# Binder edits against a RhuM family protein

The target is a RhuM family protein from Eubacteriales, possibly a single domain of it.

Target sequence: MNEIVLFTDGEKNIEVQVSPDKETVWLTQKQMEELFDVKHVTISEHINNILSSGELDETSVGFSDKSSGGRKPKIYNLDMILSVGYRVNSKRGIAFRRWAKSH

Starting minibinder sequence: MDERLVDVIRRLVEAVLRLRDFDSPEEIREYKREKRELYAEIREALPPGSPDRIEIFHFLELIQLAVVAGGDPSGALRELEEIAERVARRRRRR

Computed backbone of the complex, before any changes:
Amino acid sequence: MNEIVLFTDGEKNIEVQVSPDKETVWLTQKQMEELFDVKHVTISEHINNILSSGELDETSVGFSDKSSGGRKPKIYNLDMILSVGYRVNSKRGIAFRRWAKSH
Amino acid sequence: MDERLVDVIRRLVEAVLRLRDFDSPEEIREYKREKRELYAEIREALPPGSPDRIEIFHFLELIQLAVVAGGDPSGALRELEEIAERVARRRRRR
């Protein structure tokens, strides 16, 4: 049974699920949208590409325990979160970050 | 040896902090490979279910989340350093 923990880094406050052994964190797609400040379709596109290419497999996906209904939202572990974060940052920020740090 | 665990954690923290500067797919793949190896060393050093192992992984995961999101990992880093020092002291045996 996953626990809910509030993640804060001074700028963002996001509820994360932590596995019973606490060795990984899980976010829903909505939480990744909030974390990375990007739209639903962008996150969905990246997740689909990551899974279809075989970069990650089904072990990176789980289902939330906190749903009280029959439908449980999917949750994604840190390896998926890292892959999505890199793709989002690469698409939006490489040129601007390099310009800001240049040179 | 407790020095080894502290070194493993330090190296992992150094690798995690580099995440902010990655600009190629090869770098994130190499990070994940390095993480897997260092996580395995932590798992060899600490028994499953031990409170220290649980806390170490908890803060390591939070640090990675903060770094990938562009946030500030300082608080979680401080907690992790305190845990590593406590574990090193405890394993000296008296």

All structures and binding effects described here are computational predictions, not measurements.

1. The binder edit Leu65→Phe weakens the modelled interaction relative to the starting design, which remains the current lead. Leu65, in helix 3, rests against the target's Phe7 and Ile81. With phenylalanine the binder cannot be placed reliably, perhaps because a rigid ring fits this hydrophobic site less well than leucine.

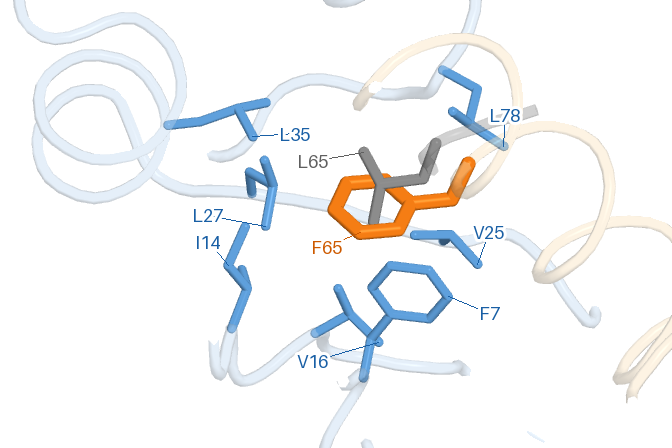
Leu65→Phe near target Phe7, Val16 and Leu78, with the old side chain in gray, the new one in orange and target residues in blue. In every panel, a dashed line is a polar contact in that particular model; a bond that most other predictions lack is treated as absent in the text.

2. Phe57→Arg is predicted to destabilize the complex and is not kept. The helix 3 phenylalanine lies against target Glu23. Arginine might seem a natural partner for that acid, but the binding mode becomes uncertain, suggesting that the ring's packing matters more than a complementary charge.

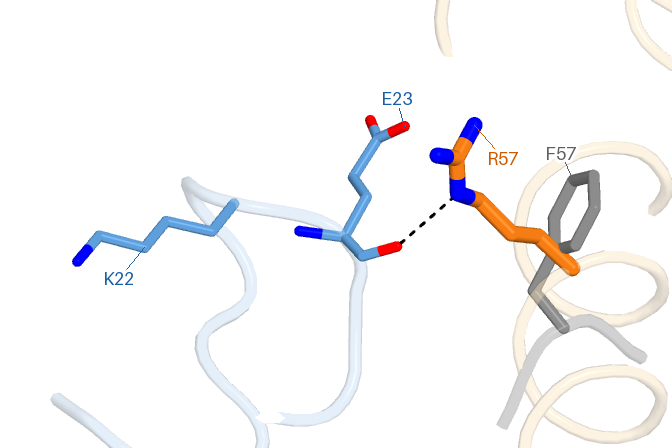
Phe57→Arg beside target Lys22 and Glu23.

3. With Pro25→Leu in helix 2, the modelled interaction is essentially unchanged. Both residues contact target Tyr86, and leucine adds a backbone hydrogen bond to it, while binder His58 reaches target Val5. These additions bring no clear benefit, and proline stays.

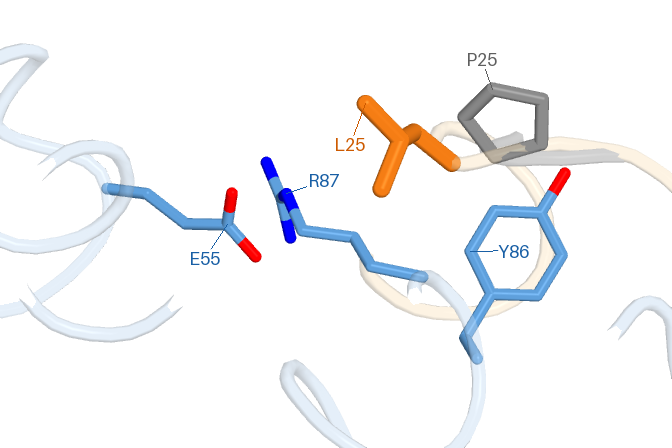
Pro25→Leu with target Glu55, Tyr86 and Arg87.

4. Arg20→Lys/Ala69→Asp makes the modelled interaction much weaker, and both edits are dropped. Arg20, in helix 1, has no lasting target contact, whereas Ala69, in helix 3, sits against target Leu35. No dependable arrangement emerges. Burying a carboxylate beside a leucine is the likelier cause, although the edits are not tested separately.

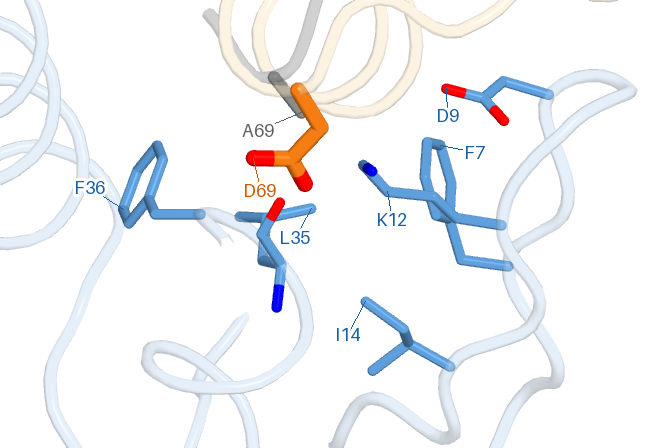
Ala69→Asp, overlaid on the earlier design's pose, near target Phe7, Ile14 and Leu35.

5. Asp72→Arg leaves the predicted stability about the same and is not adopted. This loop aspartate only grazes target Asp9, and arginine forms a backbone hydrogen bond with it. No salt bridge appears, which may be why reversing the charge achieves so little.

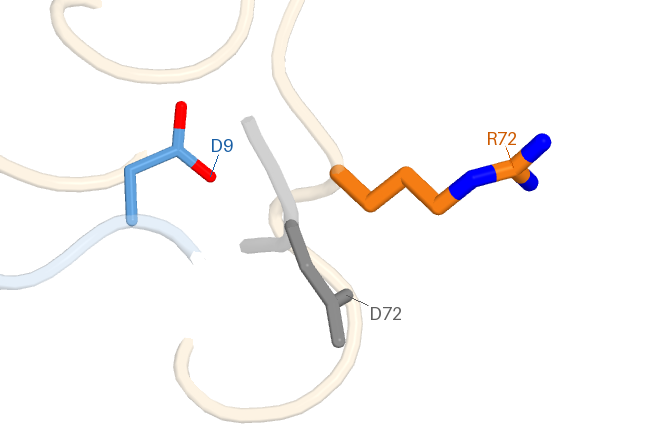
Asp72→Arg beside target Asp9.

6. Ile54→Leu strengthens the modelled interaction, and this design becomes the current lead. The helix 3 isoleucine contacts target Lys22, while leucine also reaches Asp21. Elsewhere, binder Leu19, Phe57 and His58 pick up contacts with target Leu82, Lys22 and Val5, respectively. Moving the side chain's branch outward probably lets the helix settle closer to the target loop.

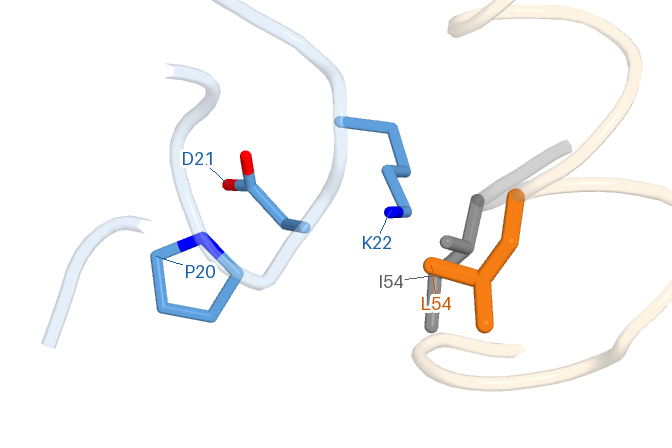
Ile54→Leu against target Pro20, Asp21 and Lys22.

7. Phe22→Asn/Phe57→Leu is predicted to destabilize the complex, so the current lead stands. Binder loop residue 22 gives up a faint contact with target Tyr86. Leu57 still meets target Glu23 but no longer Lys22, and binder Leu19 and His58 lose contacts with target Leu82 and Lys22, respectively. As in design 2, the ring at 57 appears useful, though the second edit may contribute here.

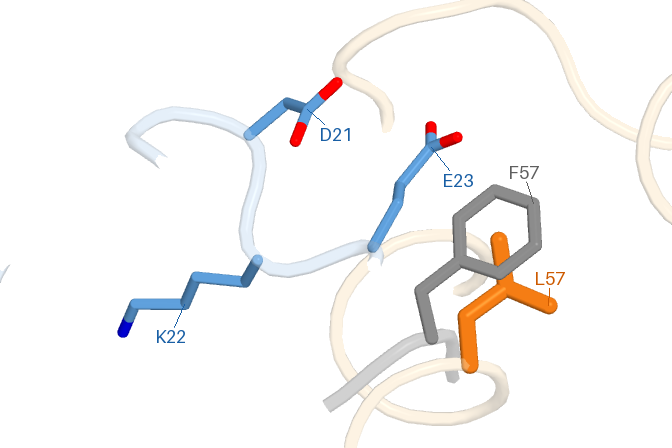
Phe57→Leu beside target Asp21, Lys22 and Glu23.

8. Under Lys35→Leu/Ala66→Gly the modelled interaction gets far weaker, and neither edit is retained. In the current lead, Lys35 of helix 2 brushes target Leu78 and Asp79, and Ala66 of helix 3 contacts target Phe7. The new design's placement is unresolved. Losing a positive charge near the aspartate could be responsible, as could glycine, which removes a packing methyl group and tends to loosen helices.

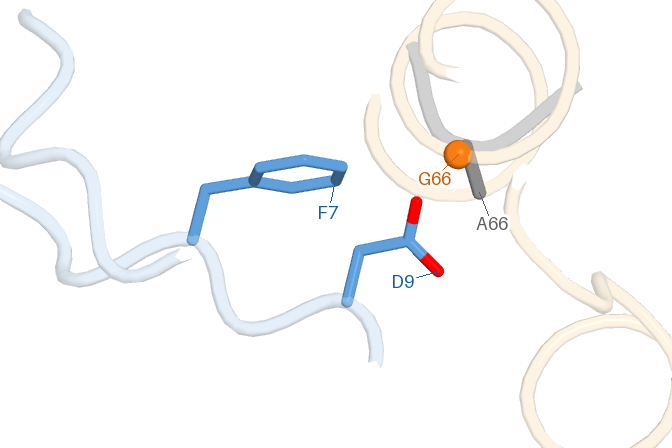
Ala66→Gly, overlaid on the earlier design's pose, with target Phe7 and Asp9.

9. Arg20→Pro/Leu54→His is predicted to destabilize the complex severely and is discarded. Binder Arg20 only skims target Arg97, while Leu54 lies against target Asp21 and Lys22. No trustworthy pose remains. Proline may disrupt helix 1, and polar histidine may not reproduce leucine's fit; the two effects cannot be separated.

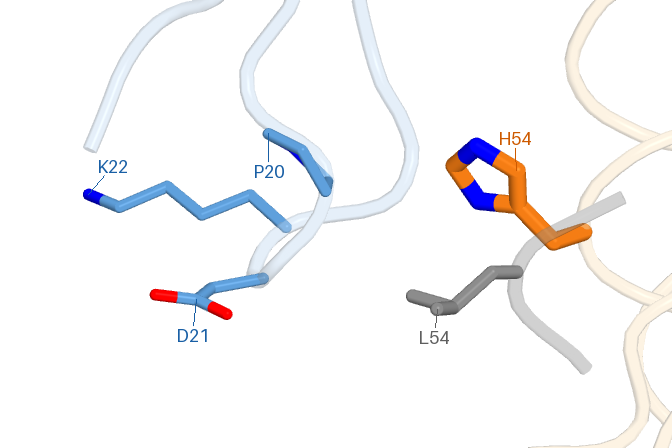
Leu54→His near target Pro20, Asp21 and Lys22.

10. Val68→His weakens the modelled interaction sharply, so valine stays. In helix 3 it nestles against target Phe36 and Leu82, whereas the histidine design finds no well-defined position on the target. A larger, polar ring is probably hard to accommodate among these hydrophobic side chains.

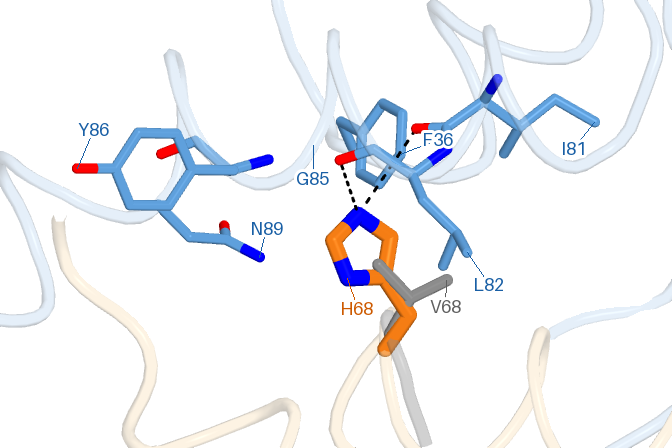
Val68→His among target Phe36, Ile81, Leu82 and Gly85.

11. Asp23→Ser/Arg43→Tyr is predicted to destabilize the complex greatly and is set aside. Binder loop residue Asp23 makes a backbone hydrogen bond with target Tyr86, and Arg43, in helix 2, lies against target Glu23 and forms a salt bridge with it. The edited binder's orientation is uncertain. Tyrosine cannot supply that ion pair, a plausible cause, but serine may also alter the loop.

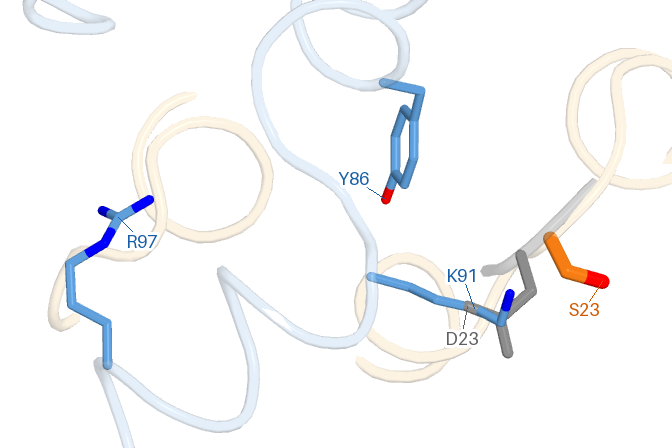
Asp23→Ser with target Tyr86, Lys91 and Arg97.

12. Gln64→Gly has no clear effect on the modelled interaction and is not carried forward. The helix 3 glutamine leans on target Leu78, a contact that nearly vanishes with glycine. Meanwhile binder Ile28 gains target Leu82 and binder Val68 gains target Ile81, which may offset the loss.

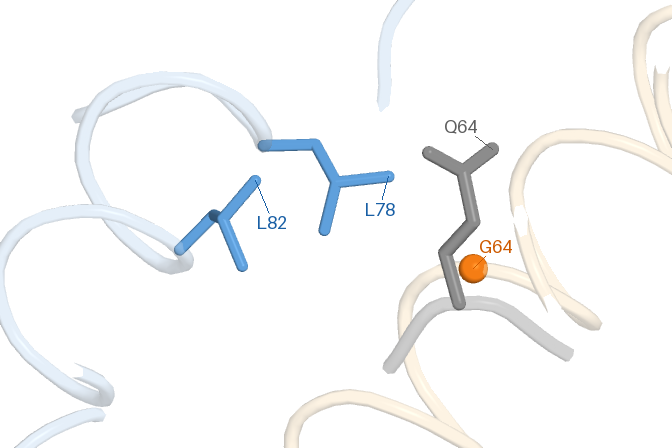
Gln64→Gly near target Leu78 and Leu82.

13. Phe22→Val/Gly71→Met is predicted to stabilize the complex, and both edits enter the current lead. Gly71, in the loop after helix 3, offers a backbone hydrogen bond to target Asp9; methionine instead spreads across target Phe7, Thr8 and Asp9. Val22 lacks phenylalanine's marginal contact with target Tyr86, and binder Leu19 parts from target Leu82. The methionine's added packing is the likelier source of the gain, though it is not isolated.

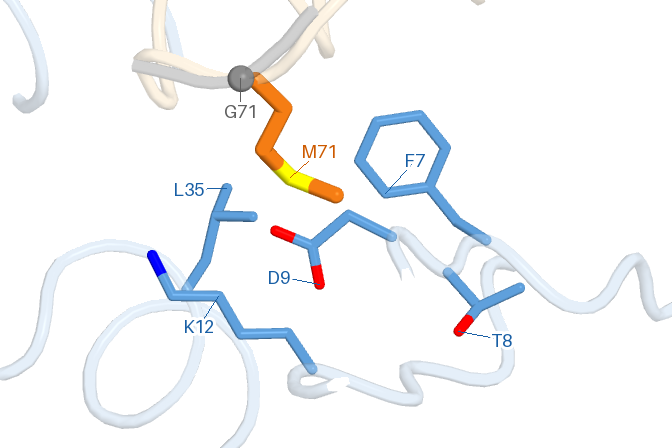
Gly71→Met against target Phe7, Thr8, Asp9 and Lys12.

14. With Lys35→Arg the modelled interaction gets much weaker, and lysine is retained. Arginine turns a glancing contact with target Leu78 and Asp79 into a salt bridge with Asp79, and binder Glu61 and Asp72 gain contacts with target Val25 and Asp9. However, binder Phe57 loses target Lys22, and binder Leu65 loses target Phe7. The bulkier group may shift the binder, but these contacts do not fully explain so large a decline.

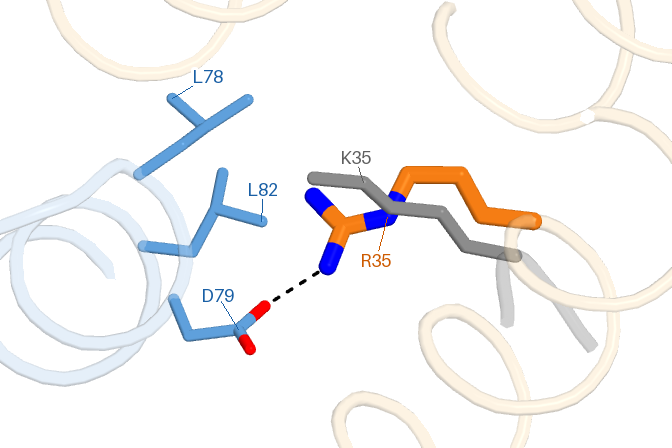
Lys35→Arg with target Leu78, Asp79 and Leu82.

15. Lys32→Tyr/Ala69→Ile makes the modelled interaction stronger, and the pair joins the current lead. In helix 2, tyrosine gives up lysine's salt bridge with target Glu55 but keeps the hydrogen bonds to Ser83 and the Asp79 backbone, and adds packing against Leu56 and Leu82. Ile69 retains target Leu35 and reaches Ile14. Binder Leu19 and Ile28 gain target Leu82, and Glu61 gains target Val25, while binder Gln64 loses target Leu78 and Val68 loses target Phe36 and Gly85. Broader hydrophobic coverage seems to outweigh the losses, though neither edit can be credited alone.

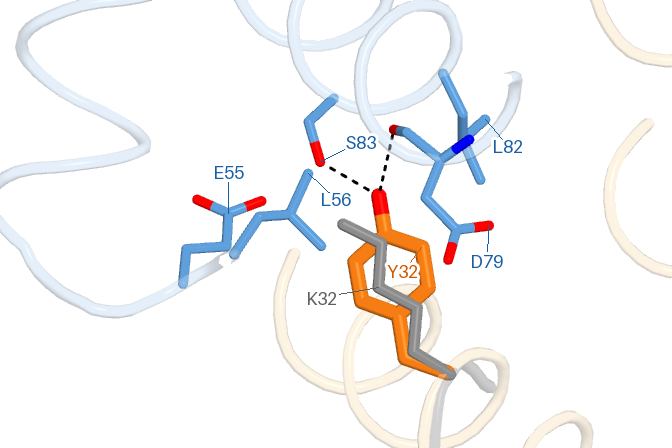
Lys32→Tyr with target Glu55, Leu56, Asp79, Leu82 and Ser83.

16. Leu19→Tyr/Met71→Leu is predicted to destabilize the complex markedly and is rejected. Leu19, in helix 1, contacts target Leu82, and Met71 now stretches over target Phe7, Thr8, Asp9, Lys12 and Asn13. The model cannot settle on a pose after the edits. Tyrosine may crowd its site, or branched leucine may lack methionine's reach and flexibility.

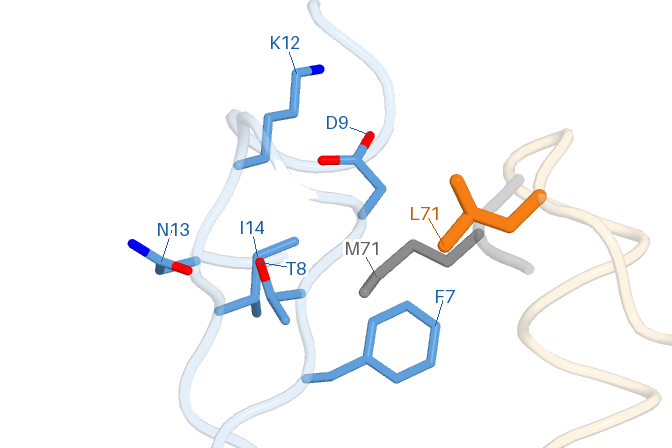
Met71→Leu near target Phe7, Thr8, Asp9, Lys12 and Asn13.

The best design overall is design 15, which carries Phe22→Val/Lys32→Tyr/Ile54→Leu/Ala69→Ile/Gly71→Met. Its modelled interaction is much stronger than that of the starting design, and its interface is predicted with confidence.

Final sequence: MDERLVDVIRRLVEAVLRLRDVDSPEEIREYYREKRELYAEIREALPPGSPDRLEIFHFLELIQLAVVIGMDPSGALRELEEIAERVARRRRRR

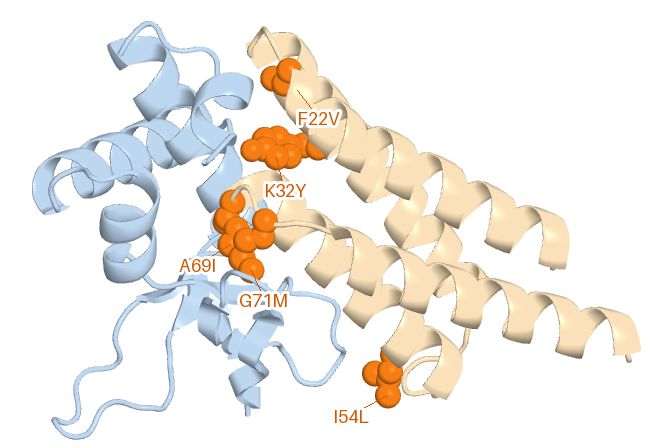
The final complex, with the target in pale blue, the binder in pale orange and side chains that differ from the start as orange spheres.

The predictions favor well-fitted nonpolar side chains over the target's hydrophobic surface around Phe7, Ile14, Val16, Leu35, Leu78, Ile81 and Leu82. On the binder, this means leucine at 65, alanine at 66, valine at 68 and isoleucine at 69, with methionine at 71 covering the adjoining strand and loop. Tyrosine at 32 combines packing with hydrogen bonds to target Asp79 and Ser83. Nearby, binder Leu19, Ile28 and Tyr31 cover target Leu82, while binder Val22, Pro25 and Ile28 meet target Tyr86.

At the target loop from Asp21 to Glu23, the predictions favor binder Leu54 and Phe57 for packing, with Arg43 and Arg53 pairing with target Glu23. Binder Glu61 hydrogen-bonds to the backbone of target Val25, and Lys35 pairs with target Asp79 in the final model. The edits tried at binder positions 25, 64 and 72 make little predicted difference.

The predictions disfavor an aromatic ring at binder position 65, histidine at 68, and arginine at 35 or 57, even though acidic target residues lie near the last two. Paired edits suggest, less firmly, avoiding aspartate at 69, proline in helix 1 and removal of the charge at 43. An added salt bridge or hydrogen bond does not by itself ensure stronger predicted binding.